# Mutations in a nanobody directed at an Oceanicaulis thioesterase

The nanobody covered a patch of strands and adjoining loops on a PaaI family thioesterase from Oceanicaulis, where aliphatic side chains lay among acidic and basic ones. All structures and effects on binding described here were computed, not measured.

Target sequence: MSLDIRLDAMRAELDGAVSRDTFWAKLKARIAILEEDRAVLDLAPAGSRCNLAGVVHGGESAAMLDQTCGLAANATAEGRWVTGKAELVYRAPVPGQTVIICEARVTHRTGRQARVEGTVRAVDDDTALVTARMTFIRLREQN

Starting nanobody sequence: DVQLQASGGGSVQAGGSLRLSCVASQNLADNSIVGWYRQVPGSQRERVALIHRDYIDYAGSVEGRFTISRDNAKNSIYLQMNNLKPEDSAVYYCRAGLDNTYWGQGTQVTVSS

Modelled complex:
Amino acid sequence: MSLDIRLDAMRAELDGAVSRDTFWAKLKARIAILEEDRAVLDLAPAGSRCNLAGVVHGGESAAMLDQTCGLAANATAEGRWVTGKAELVYRAPVPGQTVIICEARVTHRTGRQARVEGTVRAVDDDTALVTARMTFIRLREQN
Amino acid sequence: DVQLQASGGGSVQAGGSLRLSCVASQNLADNSIVGWYRQVPGSQRERVALIHRDYIDYAGSVEGRFTISRDNAKNSIYLQMNNLKPEDSAVYYCRAGLDNTYWGQGTQVTVSS
Repeated sequence: MSLDIRLDAMRAELDGAVSRDTFWAKLKARIAILEEDRAVLDLAPAGSRCNLAGVVHGGESAAMLDQTCGLAANATAEGRWVTGKAELVYRAPVPGQTVIICEARVTHRTGRQARVEGTVRAVDDDTALVTARMTFIRLREQN
Repeated sequence: DVQLQASGGGSVQAGGSLRLSCVASQNLADNSIVGWYRQVPGSQRERVALIHRDYIDYAGSVEGRFTISRDNAKNSIYLQMNNLKPEDSAVYYCRAGLDNTYWGQGTQVTVSS
């Protein structure tokens, strides 16, 4: 199965998940880029992500990074990869009143583990506001 | 590569209006960040207006006076500038892209008091 067919199938599955009560639906993200070992999501402003000061909650940033890094890890087509470890650095406040871009790229992959780096930034600013180094683990194909 | 061509600049008295246009050489993706920026000599380029999908944002200094729009069928981005002030004088640049960022060559706007 070609990479393009696998990526299209992933997009279709996520589209179908929007109509169900899933984390993907709650995140209210859109796929901007989905390619081999790489994913980019864009997220419109939403007050529900924010604390009272209008800054995106740190837990929301972590969720964005987990989702985006997971898409990058699983975009390779072989196996199912799940979060094993996450290390986050909160470098600066994430503004709540602008579009947020969350990017992820696989930096190293073995047959059992994928290391993924992710960033959160504002739409018109290249400054990384939150960064992640994550390890994803390949599930065994039994059953 | 995408080429962007900006036009519509000129000289106008304070209170006047201008409409800037920017034409892309090929279709721009739905998720492309499109916008207008301006620069006065000796200063950094500043954002004037931006569209990303349904999100539109304006610099506070132009809010209520400027309107950004896009026409995907014509590969075009527009900036309607009303009630112009001398402080709006600058070279205006259009921008497009998400992964790669493309800039137009700029069009001069000069507002005299």

Residues were numbered sequentially along each chain, without an antibody scheme. The target's nonpolar surface included I33, V40, V99, I101 and V123, and its charges included R30, R38, D42 and D124. In the starting model, the binder's CDR2 lay across target R30, D42, V99 and V123, its CDR1 met A32 and V123, and its CDR3 reached I33 and R38. Binder framework residue R47 formed a salt bridge with target D124.

(1) Carrying R53D in CDR2, the binder was predicted to bind far worse than the running best, at this point the starting design. R53 had formed a salt bridge with target D42, hydrogen-bonded to the backbone of target I31 and rested against target R30 despite their shared charge. The variant could not be placed reliably, plausibly because aspartate was too short for these contacts and would repel D42.

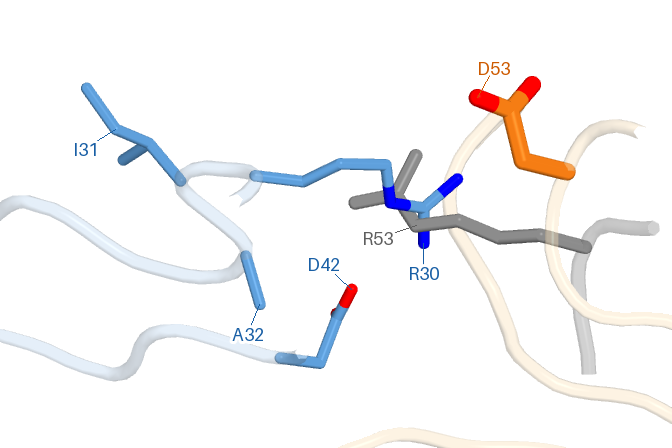
Close-up of R53D with target R30, I31, A32 and D42, showing the old side chain in gray, the new one in orange and target residues in blue. Each close-up shows one of several predicted models, with close polar atoms joined by dashes; a bond that most other predictions lack is treated as absent in the text.

(2) Relative to the running best, L50H with R53Q seemed to strongly disfavor complex formation in the model. Binder L50 had lain against target V123 and D124. Histidine made that position more polar, while glutamine removed the charge that paired with target D42. No dependable binding geometry emerged, and the two effects could not be separated.

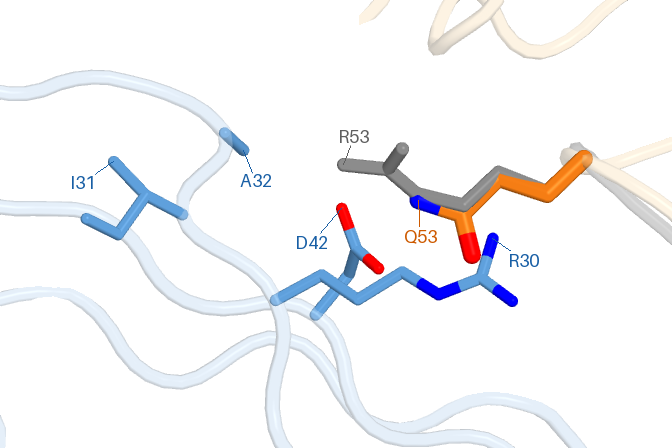
R53Q near target R30, I31 and D42, with the variant laid onto the earlier design's pose.

(3) The predicted affinity of the variant with R53K and D54S sank far below that of the running best. Serine gave up the salt bridge from binder D54 to target R30. Lysine stayed positive but lacked the branched guanidinium group that probably let arginine engage target D42 and I31 together. Either loss might have explained the variant's uncertain placement.

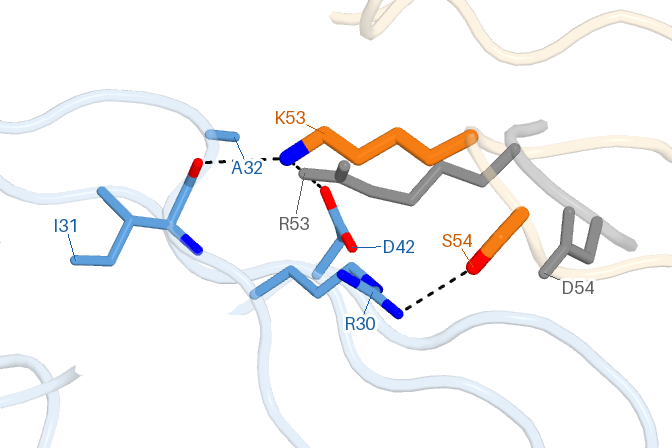
R53K and D54S beside target R30, I31, A32 and D42.

(4) With Y55K, the binder was expected to bind far worse than the running best. This CDR2 tyrosine had covered target P45, T98 and V99 and hydrogen-bonded to T98 and the Q97 backbone. A flexible, charged lysine presumably could not replace a broad ring against these loops, and the model found no convincing complex.

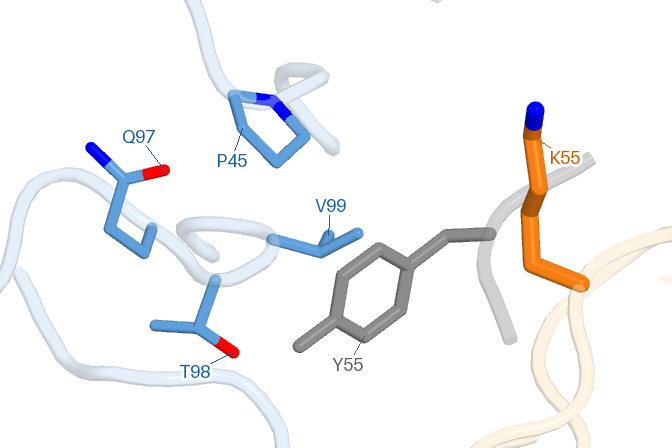
Y55K beside target P45, Q97, T98 and V99.

(5) Together, R53G and Y55I appeared to make the modelled complex much less favorable than that of the running best. Glycine removed the side chain that reached target D42, and isoleucine, although hydrophobic, offered the loop around target T98 neither a ring nor a hydroxyl. The binder's position was left unresolved, with neither mutation singled out as the cause.

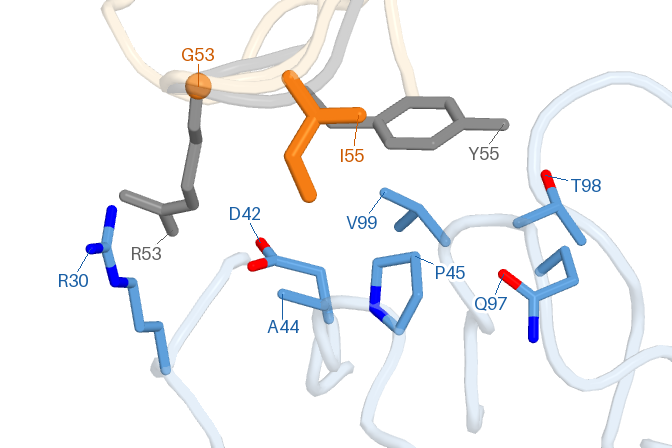
R53G and Y55I superimposed on the earlier design's pose, near target R30, D42, P45, T98 and V99.

(6) The T101I variant's computed affinity stayed about level with that of the running best. Binder T101, in CDR3, had made no persistent contact, and isoleucine only grazed target D126. The position seemed too peripheral for added hydrophobicity to matter, and threonine was retained.

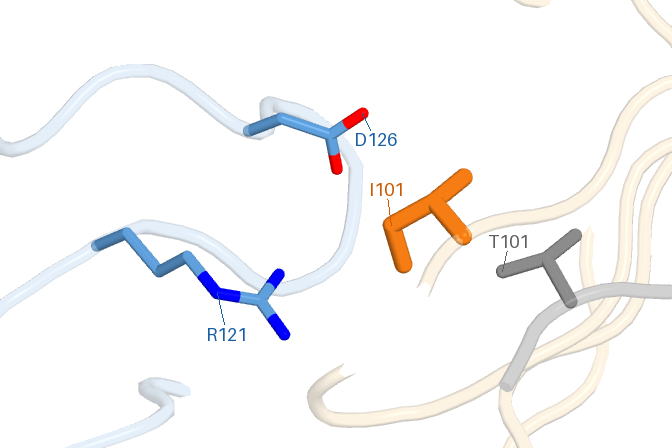
Binder mutation T101I with target R121 and D126.

(7) Bearing N31L and H52W, the binder was predicted to bind worse than the running best. N31 in CDR1 had touched target A32 and hydrogen-bonded to its backbone, while binder H52 had sat against target D42, V99 and V123. A leucine side chain cannot form hydrogen bonds, and tryptophan may have been too bulky, but no reliable structure was available to distinguish these explanations.

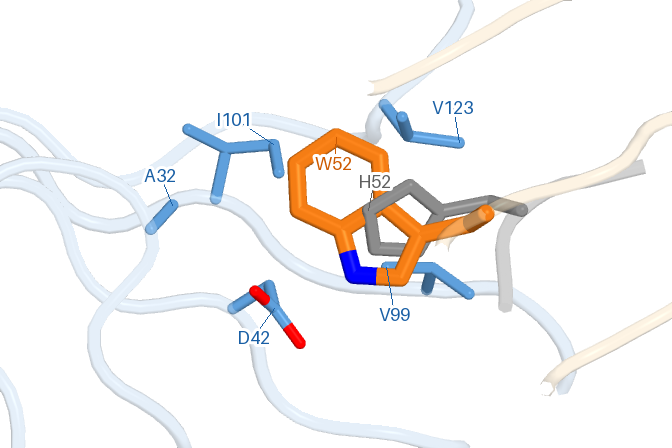
H52W among target A32, D42, V99, I101 and V123.

(8) Compared with the running best, R53A seemed to disfavor the modelled complex severely. Alanine could not reach target D42 or I31 as arginine had, and the binder had no well-defined placement. Because no negative charge was introduced, losing the arginine was apparently damaging even without the repulsion proposed for aspartate.

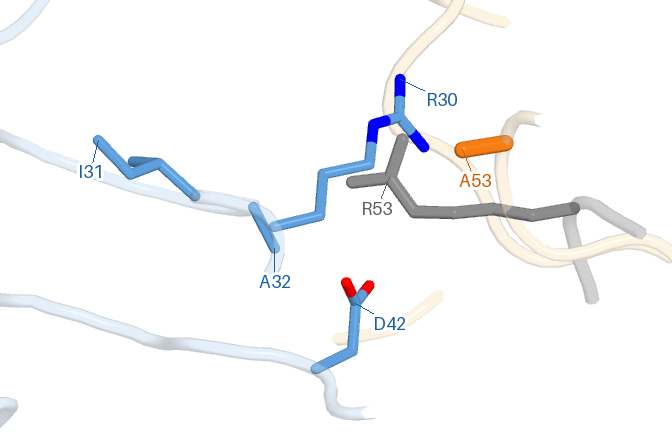
R53A beside target R30, I31, A32 and D42.

(9) For the variant with L50Y and R53K, predicted affinity fell far below that of the running best. Tyrosine added bulk where leucine had met target V123 and D124, and lysine again replaced the arginine facing target D42. No trustworthy arrangement was found. The result suggested that charge alone was insufficient at binder position 53, although lysine was never tested by itself.

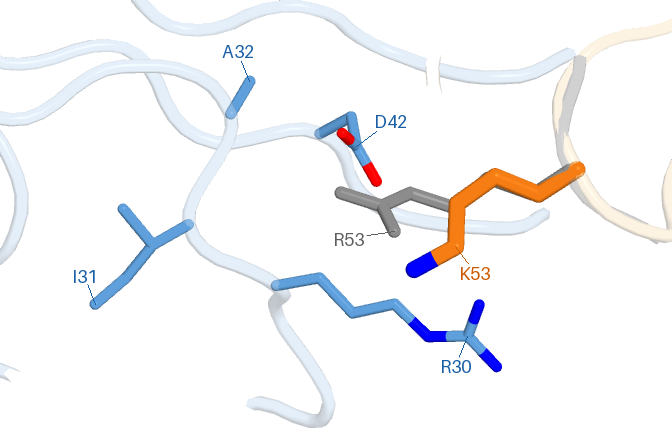
R53K overlaid on the earlier design's pose, with target R30, I31 and D42.

(10) Carrying H52Y and D57K, the binder was predicted to bind better than the running best. Y52 preserved the histidine's contacts, extended to target I101 and hydrogen-bonded to target D42, a pairing of ring and hydroxyl that suited this mixed surface and that tryptophan had lacked. Binder D57 had had no stable partner, whereas K57 formed a salt bridge with target D124. Nearby, binder R47 gained a hydrogen bond to the D124 backbone, and binder Y55 exchanged contact with target P45 for V123. Both mutations were carried forward, their separate contributions unknown.

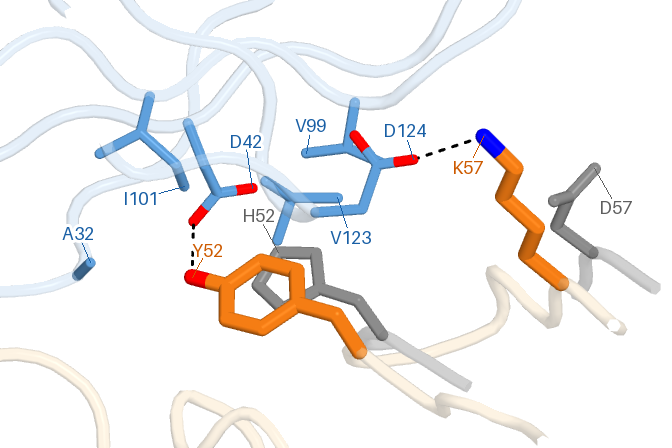
H52Y and D57K with target D42, V99, I101, V123 and D124.

(11) Relative to the new running best, T101I seemed to leave complex formation unaffected in the model. Neither threonine nor isoleucine engaged the target consistently. Binder L98 picked up a contact with the target's own I101, without evident benefit, and the mutation was again set aside.

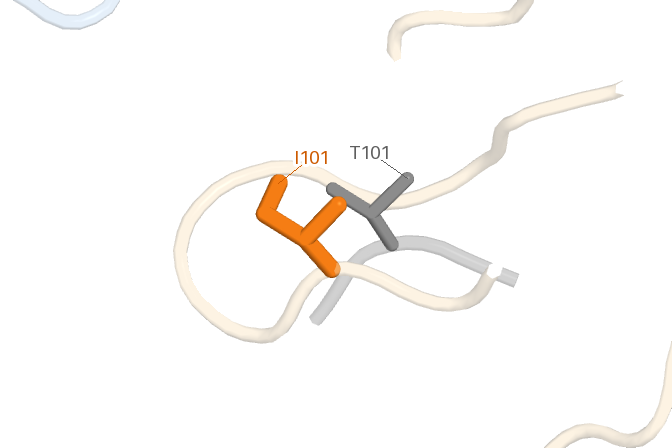
Binder mutation T101I, with no target residue near enough to be drawn.

(12) The L98I variant's predicted affinity remained roughly that of the running best. Leucine at this CDR3 position had rested on target I33. Isoleucine also reached target V40 and I101, and its backbone hydrogen-bonded to target R121. The contacts did not explain why this wider footprint brought no gain, and leucine was kept.

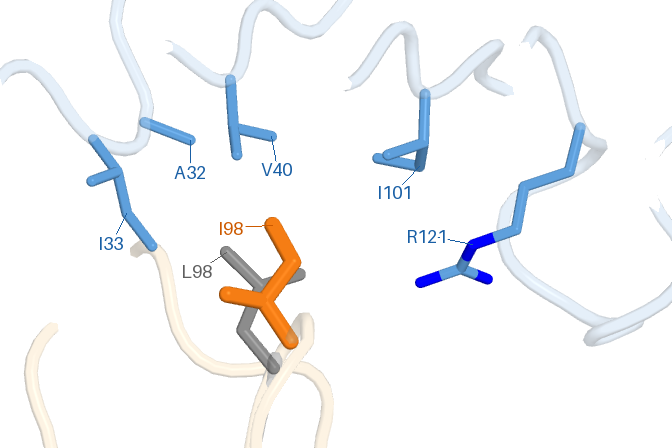
L98I with target I33, V40, I101 and R121.

(13) With V34L in CDR1, the binder was expected to bind better than the running best. Neither side chain made lasting contact with the target, so direct interactions did not account for the result. The larger leucine may have adjusted packing within the nanobody and steadied its binding loops. The mutation joined the running best.

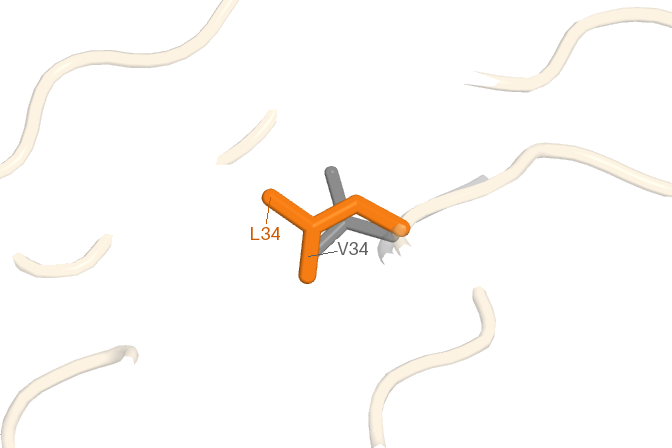
Binder mutation V34L, with no target residue close enough to appear.

(14) Against the running best, Y55G seemed to disfavor formation of the modelled complex. Glycine lost the tyrosine's packing with target T98, V99 and V123 and its hydrogen bond to T98, and binder R53 no longer lay snugly against target D42. Binder R95 gained a salt bridge to target D126, binder L98 reached target V40 and I101, and binder D99 was no longer near the like-charged target E103. These changes apparently could not compensate, and tyrosine stayed.

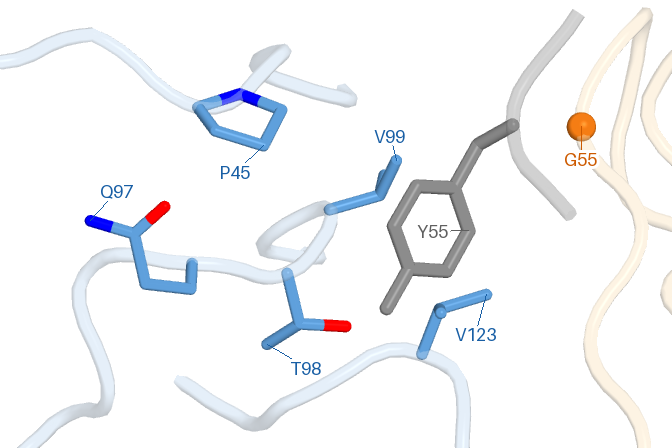
Y55G beside target P45, Q97, T98, V99 and V123.

(15) The L98F variant's predicted affinity rose above that of the running best. Phenylalanine kept the contact with target I33 and added V40 and I101, while binder D99 lost its proximity to target E103. Isoleucine had reached the same nonpolar residues without benefit, albeit before V34L, so the gain perhaps reflected how fully a broad ring covered them. The mutation was retained.

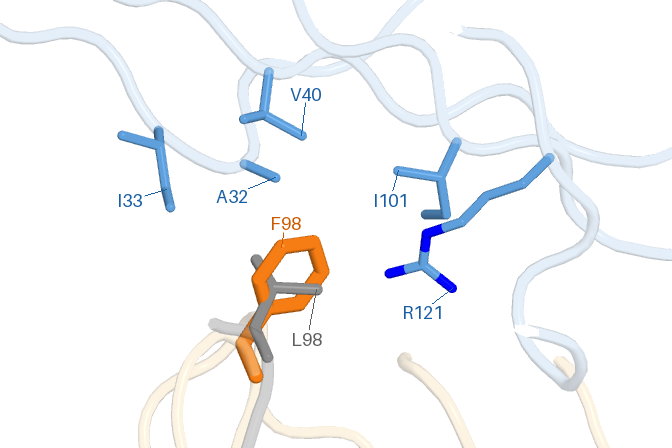
L98F with target I33, V40, I101 and R121.

(16) Carrying D99S in CDR3, the binder was predicted to bind worse than the running best. The aspartate's salt bridge with target R38 became a hydrogen bond from neutral serine. Since the partner was unchanged, the loss probably lay in charge attraction, and aspartate was kept.

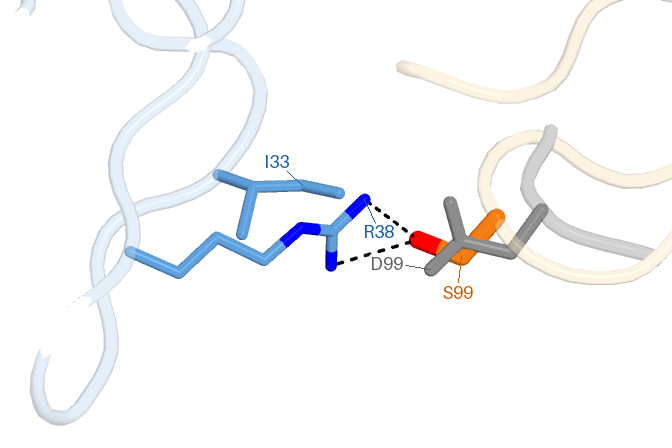
D99S beside target I33 and R38.

The best design overall came from trial 15 and combined V34L, H52Y, D57K and L98F. It was predicted to bind far better than the starting design, with a confidently modelled interface.

Final nanobody sequence: DVQLQASGGGSVQAGGSLRLSCVASQNLADNSILGWYRQVPGSQRERVALIYRDYIKYAGSVEGRFTISRDNAKNSIYLQMNNLKPEDSAVYYCRAGFDNTYWGQGTQVTVSS

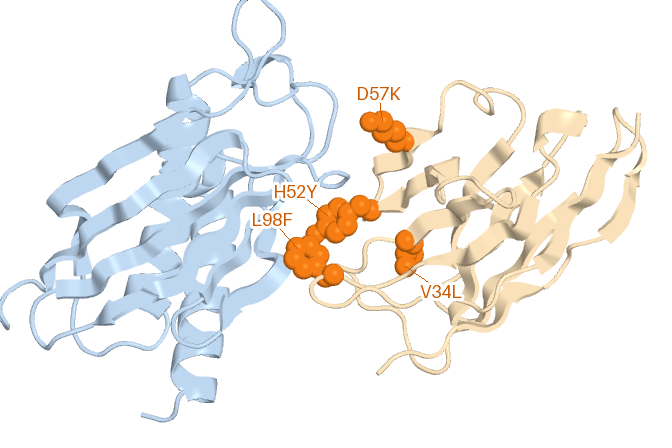
The whole final complex, with the target in pale blue, the binder in pale orange and side chains that differ from the start as orange spheres.

The predictions favored a binder anchored through CDR2, with arginine at position 53 for target D42 and the I31 backbone, and tyrosine at 55 for the loop bearing target T98 and V99. Tyrosine at 52 and lysine at 57 were favored as a pair, complementing target D42 and D124. In CDR3, the preferred residues were phenylalanine at 98, over target I33, V40 and I101, and an acid at 99, opposite target R38. Leucine at binder position 34 apparently helped indirectly, whereas isoleucine at 101 made little difference. The predictions argued against replacing binder R53, exchanging Y55 for lysine or glycine, and neutralizing D99.